Client: How does a small helical protein hold a surface where greasy side chains lie among arginines and loops with polar backbone? That is the problem posed by this site on a saccharopine dehydrogenase-like C-terminal domain-containing protein from Cellulomonas.

The target is: MEVLNYFQVIAAPVPTARRLSADRDFVRKLRFTPGWRDDAPAIEWQLQIDQPTDWVRTIDQARAVSPAVREVVEPLLGPDDEVQWIPATVRTREGEPLPYWVMHFPHPVDIYDEDRTIRGASPIPMSAALSAAKLEGHTVVPGPLTSYTYLAEPVLKAMQQRGLTGYSIEKRHRPQ

My 64-residue starting binder is: NEDTESQRYYKRYSEDIAEYAVFFGEDEDEMAALLVEDFKMMGASEEEIEELIKLYYKEVEELR

Predicted complex (target, then binder):
């Protein structure tokens, strides 16, 4: 069985969407706060770009994604993936409210090959290498503590075939 | 766009460390020092490190 390539993705580097919701702590803390969330407040951003994208760059560094992203990603999740889709609103520059999702990972998985991963003094690896064994059963995982999302190649290809916009592919990884 | 793969990675690294510092209530100057050490190990030039640390502090300010 062949090892899948993984792609490190993040929101494209456009002007950030500004927070409109009153509670700033919930969303910005999500990737550091494990667990299913059952009391999310209203979550809302204001776009600072004219064209809405499917992956939104937010001031909170949240994984804010369109319904189209969910439609592609959700059926392709591996059997061990856990994703909570938290409702959010993204307003166009004209003020139109669009329904979006925050893609939350309640139990981030240890995905790093520690023999090949290079760590420095800070809590985030300087150079991540991915473990094929640890990725078994997964196709969509966060880099723990980071804003990066790792997508197995079939997931990325499906997003590209759908023409989804707003993400940047930063690196290709071949797990070992 | 003129950013190299390394420059994009360094910028994301600064941003992620800024969010970590704000979330965990770390001393922002102490975290900056750790970030400088990491960039030196990654091979960033002194000029690059200066710009990346400015980005780190800017991100800390925006996250408050």
């Amino acid at each position: 069985m062949e090892v899948l390539n993984y792609f490190q993705v993040i929101a494209a580097p456009v002007p950030t969407a500004r927070r409109l919701s009153a509670d700033r702590d919930f969303v910005r803390k999500l990737r550091f706060t494990p667990g299913w969330r059952d009391d999310a407040p209203a979550i809302e951003w204001q776009l600072q770009i004219d064209q809405p994208t499917d992956w939104v760059r937010t001031i909170d560094q949240a994984r804010a994604v369109s319904p189209a992203v969910r439609e592609v990603v959700e059926p392709l999740l591996g059997p061990d993936d856990e994703v909570q889709w938290i409702p959010a609103t993204v307003r166009t520059r004209e003020g139109e409210p669009l329904p979006y999702w925050v893609m939350h990972f309640p139990h981030p998985v240890d995905i790093y090959d520690e023999d090949r991963t290079i760590r420095g003094a800070s809590p985030i690896p300087m150079s991540a290498a991915l473990s094929a064994a640890k990725l078994e059963g997964h196709t969509v995982v966060p880099g723990p503590l980071t804003s990066y999302t790792y997508l197995a190649e079939p997931v990325l290809k499906a997003m590209q075939q759908r023409g989804l916009t707003g993400y940047s592919i930063e690196k290709r990884h071949r797990p070992q | 766009n003129e950013d190299t793969e390394s420059q994009r990675y360094y910028k994301r690294y600064s941003e992620d460390i800024a969010e970590y510092a704000v979330f965990f209530g770390e001393d922002e100057d102490e975290m900056a020092a750790l970030l400088v050490e990491d960039f030196k190990m990654m091979g960033a030039s002194e000029e690059e490190i200066e710009e990346l640390i400015k980005l780190y502090y800017k991100e800390v300010e925006e996250l408050r």

Consultant: Every structure and binding outcome here is a computed prediction, not a laboratory measurement. In the starting model, the binder's first helix runs along target I10, F32 and the stretch from L145 to Y148. It shares the target loop from G120 to M126 with the second helix, while the binder's tail reaches target R24 and R28.

Client: If the binder carries E5A, does it lose grip on the target?

Consultant: No, its predicted grip stays about the same. Early in the first helix, the glutamate only grazes target E170 and K171, and alanine makes no lasting contact, so there seems little to lose. We keep the starting design.

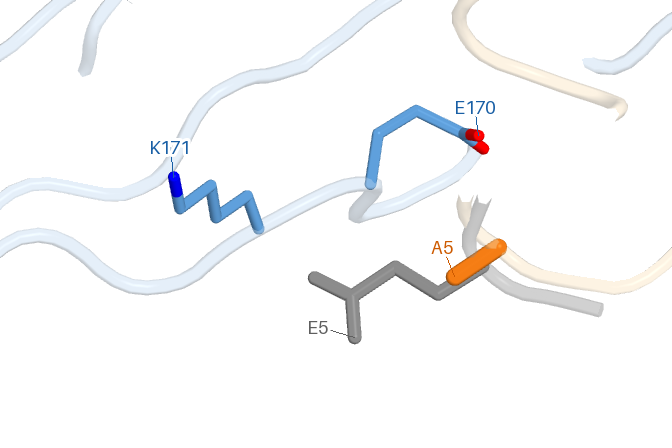
E5A beside target E170 and K171, with the old side chain gray, the new one orange and target residues blue. Each close-up shows one of several predicted models, with close polar atoms joined by dashes; the text goes by what most predictions agree on, which may be fewer bonds.

Client: Does the swap F24I disrupt association?

Consultant: No, predicted association is essentially unaffected. Both side chains rest on target F32 from the first helix, suggesting that this contact can be greasy without being aromatic. F24 stays.

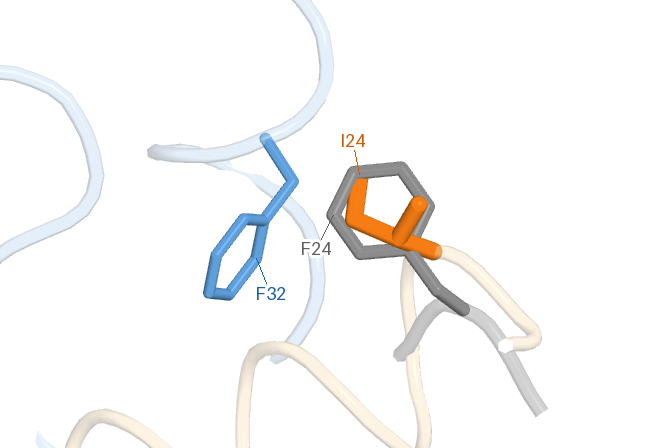
F24I with target F32.

Client: Is the M41Q mutant a stronger binder than the starting design?

Consultant: Yes, it is predicted to be stronger, and becomes the best design so far. Glutamine lies against target M126 from the second helix, as methionine does. Binder Y20 gains contact with target I124, while binder Y13 loses its hydrogen bonds to that loop. These contacts don't readily explain the gain.

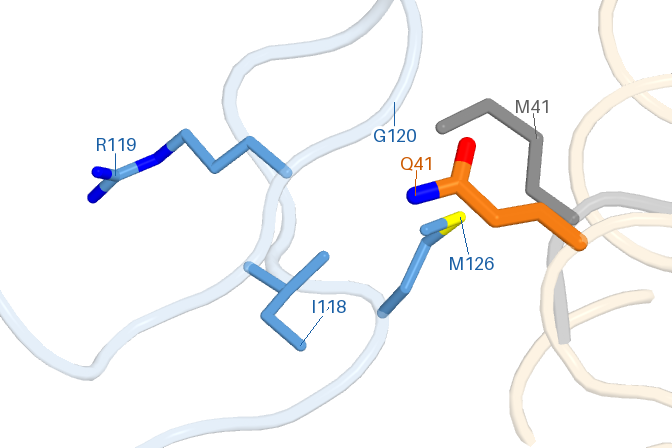
M41Q with target I118, R119, G120 and M126.

Client: What consequence does R12E have, with Q41 in place?

Consultant: Predicted binding becomes weaker, so R12 stays. This first-helix arginine lies across target I10 and Y148 and hydrogen-bonds to target Q61. Target R57 is close, which might make a negative charge look attractive, but glutamate finds no steady partner and the binder shifts. Arginine's reach and packing probably outweigh the repulsion.

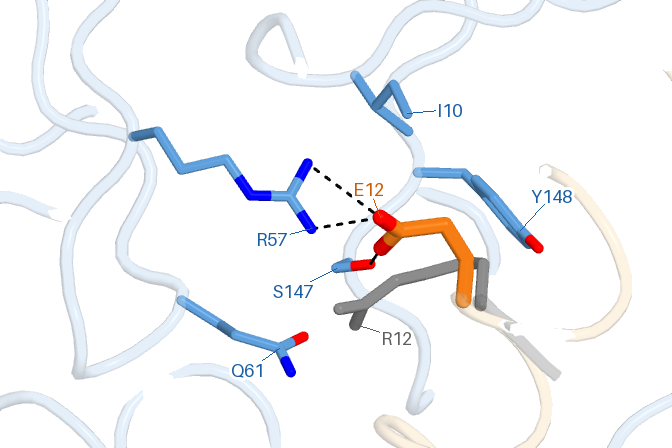
R12E with target I10, R57, Q61, S147 and Y148.

Client: Would D38R loosen the grip?

Consultant: Yes, the predicted grip loosens sharply, and no reliable binding pose emerges. The second-helix aspartate touches target M126, and in the starting model it also hydrogen-bonds to target S122 and the loop backbone. A long positive side chain may be unable to fit there. D38 stays.

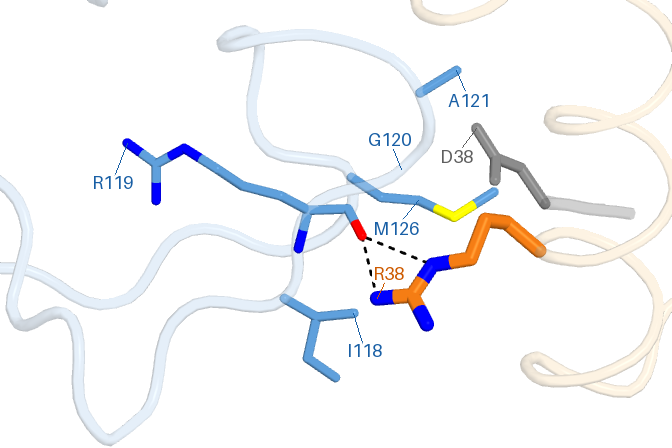
D38R with target I118, R119, G120, A121 and M126.

Client: Do R8Y, F23L, D38N and E62D together disrupt association?

Consultant: Yes, predicted association is badly disrupted, and the binder's placement becomes uncertain. Beforehand, R8 forms a salt bridge with target E170, F23 rests on target K29 and F32, D38 meets target M126, and E62, in the third helix, brushes target R24. Losing the aspartate is a plausible cause, but these swaps can't be separated. None is kept.

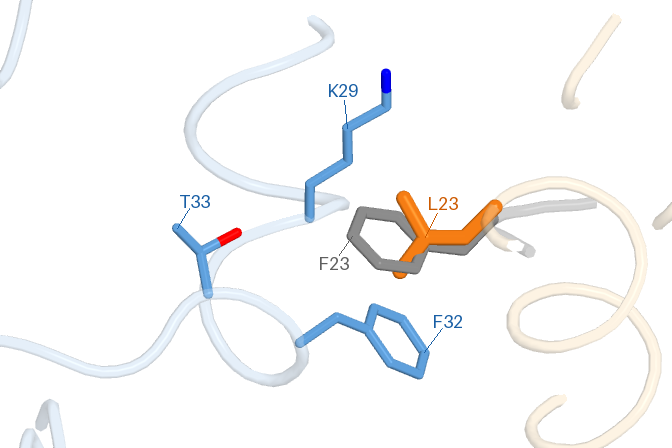
F23L, one swap in this mutant, with target K29, F32 and T33.

Client: Is the Y13A mutant stronger than the best design so far?

Consultant: No, it is predicted to be weaker. Tyrosine reaches from the first helix to cover target I124 and M126, whereas alanine hardly reaches I124. Other binder residues pick up contacts with the loop, but apparently cannot replace the ring. Y13 stays.

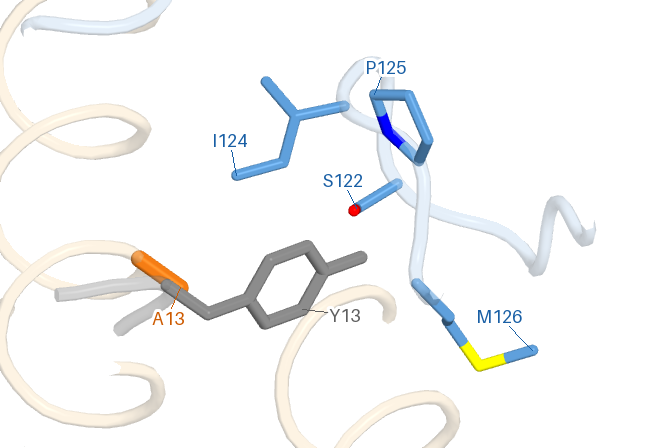
Y13A with target S122, I124, P125 and M126.

Client: What does Q41Y do to binding?

Consultant: Predicted binding becomes much weaker, so Q41 stays. Tyrosine keeps the contact with target M126 and adds target I118, yet the extra contact brings no benefit. A rigid ring may suit this spot less than flexible glutamine or methionine, though the contacts don't establish that.

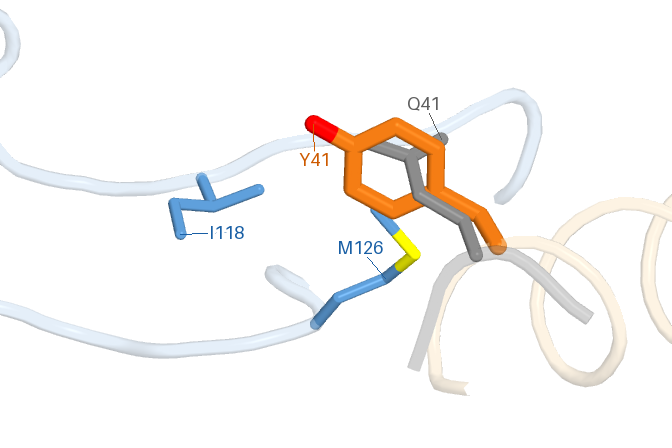
Q41Y with target I118 and M126.

Client: With Y13H, S14A, F23M and F24Y, all in the first helix, does the binder lose grip?

Consultant: No, its predicted grip tightens, making this the best design so far. Histidine preserves the ring contact with target I124 and M126, and neither residue at position 14 steadily touches the target. M23 lies on target R28 and F32, where phenylalanine lay on K29 and F32. Y24 settles against target F32 and L145, where phenylalanine had come to merely skim F32. Better coverage of that greasy patch may help, but no single swap can take the credit.

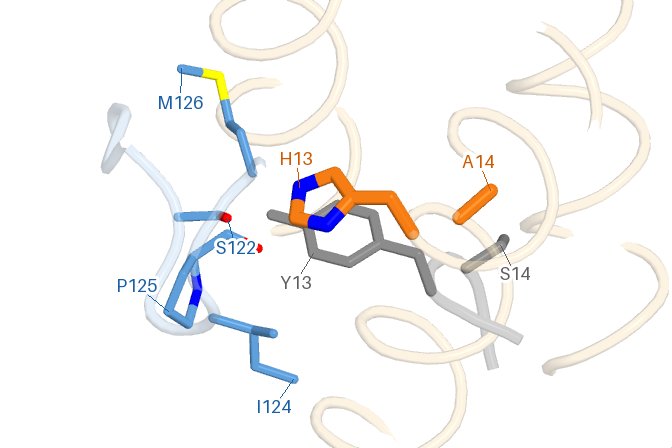
Y13H and S14A with target S122, I124, P125 and M126.

Client: Does Y24W disrupt that design's association?

Consultant: No, association is predicted to be about the same. Tryptophan retains target F32 but loses L145, while binder M23 picks up target D60 and Q61. A larger ring seems tolerated without offering an advantage, so Y24 stays.

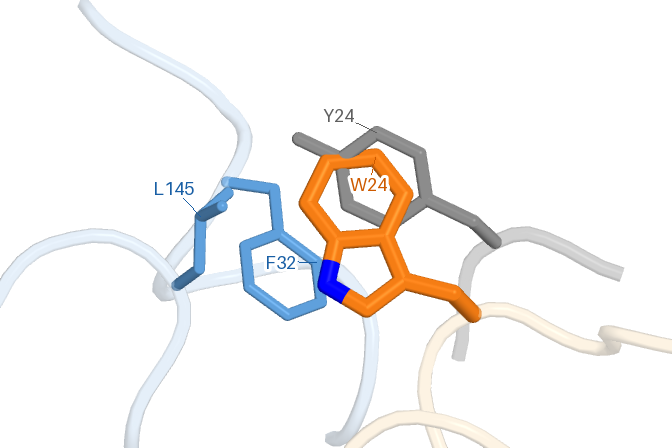
Y24W with target F32 and L145.

Client: Is the L35A mutant a stronger binder?

Consultant: Yes, the prediction is stronger, and it becomes the best design so far. Neither residue at this second-helix position steadily touches the target, and binder I17 even loses contact with target P123. The binder's helices might settle together differently, but the contacts leave the gain unexplained.

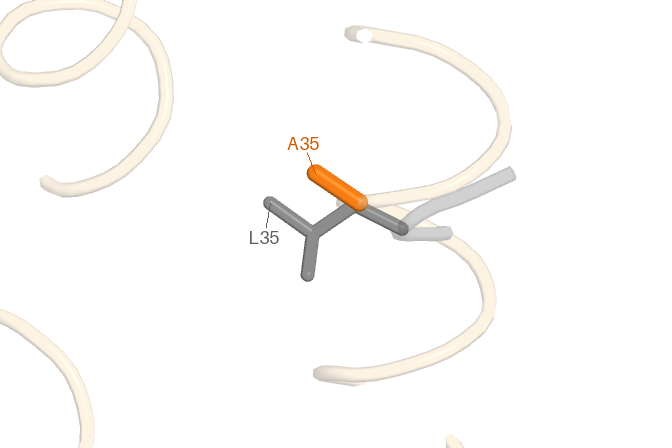
L35A, with no target residue close enough to be drawn.

Client: What follows from combining D16Q, M23N, D38I and Q41L?

Consultant: Predicted binding becomes far weaker, with no trustworthy pose. Before the swaps, D16 in the first helix hydrogen-bonds to target S147 and its backbone, while D38 bonds to target S122 and the backbone of A121 and S122. M23 covers target R28, K29 and F32, and Q41 touches target M126. Replacing both aspartates could be costly, but the blame can't be assigned. All are dropped.

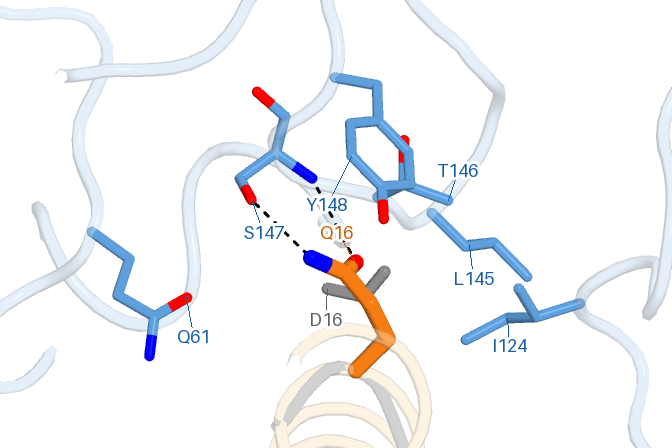
D16Q, one swap in this mutant, with target Q61, I124, L145, T146, S147 and Y148.

Client: Would Y24D cost the binder its grip?

Consultant: Yes, the predicted grip loosens greatly. Tyrosine's packing on target F32 and L145 disappears, and the binder adopts a different pose, with aspartate forming a salt bridge to target R18. The greasy patch probably has little use for a small charged group. Y24 stays.

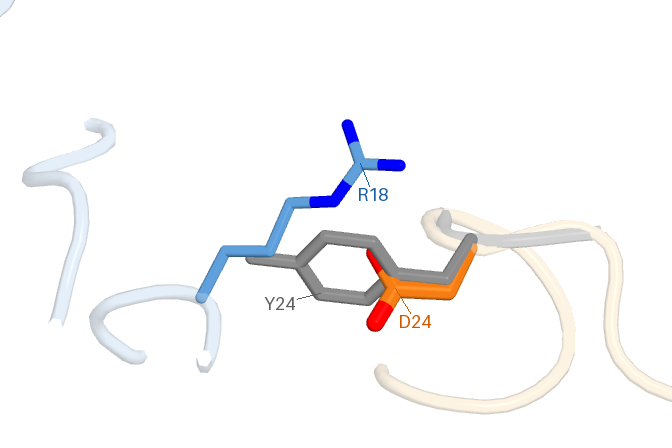
Y24D with target R18, the old binder laid onto the new pose.

Client: Does L63M disrupt association?

Consultant: No, predicted association hardly changes. This third-helix residue hydrogen-bonds to target R28 through its backbone, which both side chains allow. Methionine also leans on R28, without evident benefit. L63 stays.

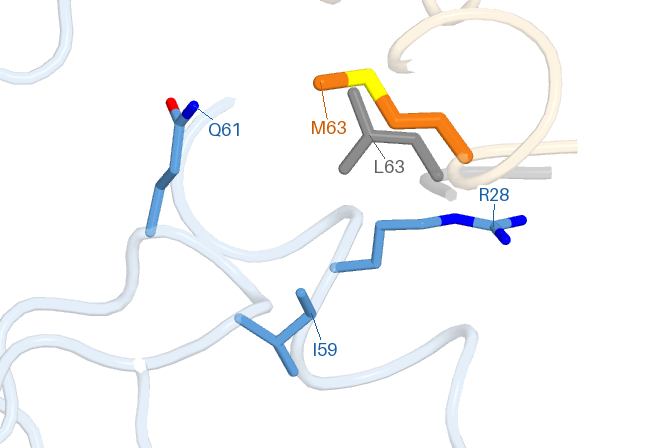
L63M with target R28, I59 and Q61.

Client: Is the mutant with R12L, M23E, Y24L and E37M stronger than the best design so far?

Consultant: No, it is predicted to be much weaker and is set aside. L12 still packs against target I10 and Y148, and E23 keeps methionine's partners while adding a salt bridge to target R28. L24 retains target F32 but loses L145, and M37 in the second helix rests on target A121, which glutamate only brushes. Putting a charge beside F32 may be costly, but the contacts don't identify a culprit.

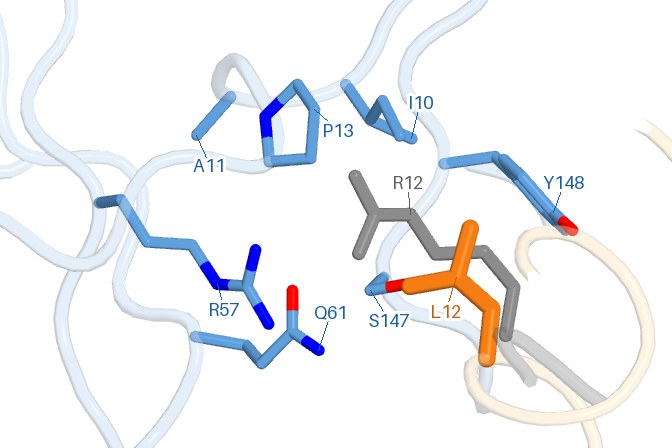
R12L, one swap in this mutant, with target I10, A11, P13, R57, Q61, S147 and Y148.

Client: How does H13N affect binding?

Consultant: Binding is expected to weaken. Asparagine gains a hydrogen bond to the backbone of target P125, but gives up histidine's packing on target I124 and M126. Together with the alanine result, that suggests a ring matters more here than a polar bond. H13 stays.

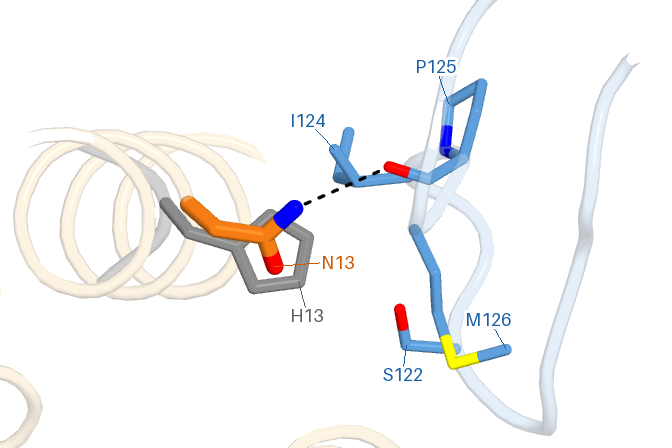
H13N with target S122, I124, P125 and M126.

Client: If the binder carries M31F, does its grip slip?

Consultant: No, the modelled grip is about the same. Either side chain reaches from the second helix to target P123, whose nonpolar ring seems to accept both. M31 stays.

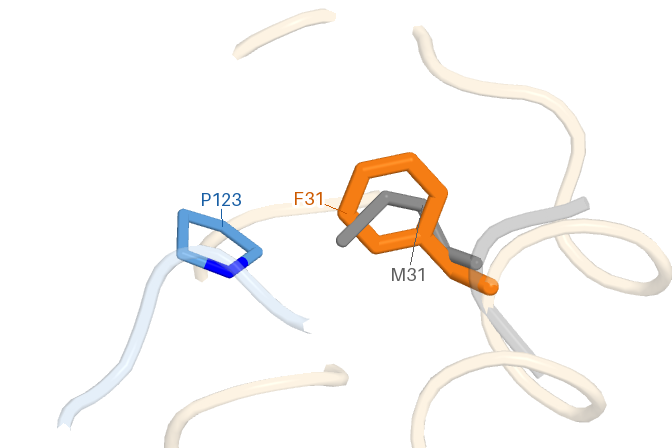
M31F with target P123.

Client: Does D38L disrupt association?

Consultant: Yes, severely in the prediction, which offers no dependable pose. Aspartate nestles against target G120, S122 and M126, hydrogen-bonding to the serine and the loop backbone. Leucine is similar in shape but cannot accept those bonds. Every mutant replacing D38 fares far worse, which suggests the loop needs a short carboxylate. D38 stays.

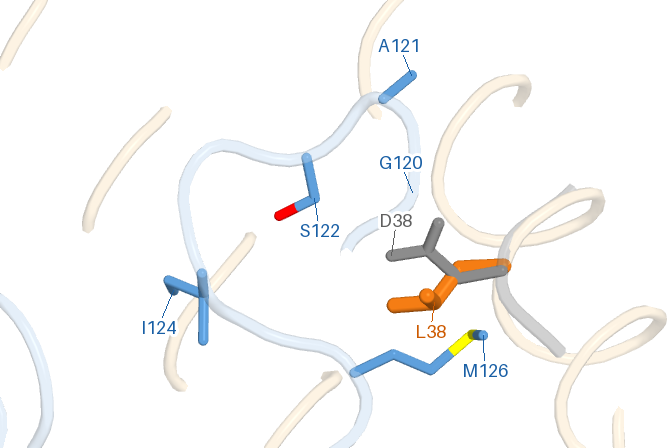
D38L with target G120, A121, S122, I124 and M126.

Client: Which design comes out best overall?

Consultant: The one carrying Y13H, S14A, F23M, F24Y, L35A and M41Q. It is predicted to bind far better than the start, with a confidently modelled interface.

Its sequence is: NEDTESQRYYKRHAEDIAEYAVMYGEDEDEMAALAVEDFKQMGASEEEIEELIKLYYKEVEELR

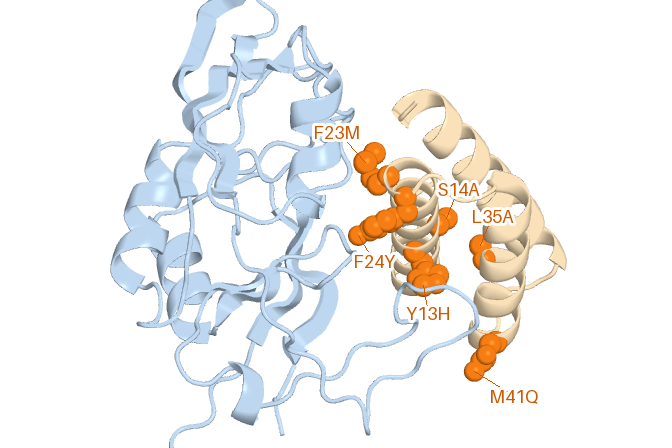
The whole final complex, with the target pale blue, the binder pale orange and side chains that differ from the start as orange spheres.

Client: What does this target want from a binder?

Consultant: The predictions favor aspartate at binder position 38 for the loop around target S122, a ring at 13 over target I124 and M126, and arginine at 12 across target I10 and Y148. Position 24 suits a sizeable greasy or aromatic side chain against target F32, with M23 alongside in the best design. Glutamine is preferred at 41, and alanine at 35, away from the interface.

Binder Y9 and M42 on target M126, D16 on target S147, Y20 on target P123, I124 and L145, and the salt bridges from binder E15 and E19 to target R57 and R31 also support the modelled interface, though none is varied alone. The predictions argue against replacing D38, an acid at 12 or 24, a small residue without a ring at 13, and tyrosine at 41, even when the swap brings a new contact.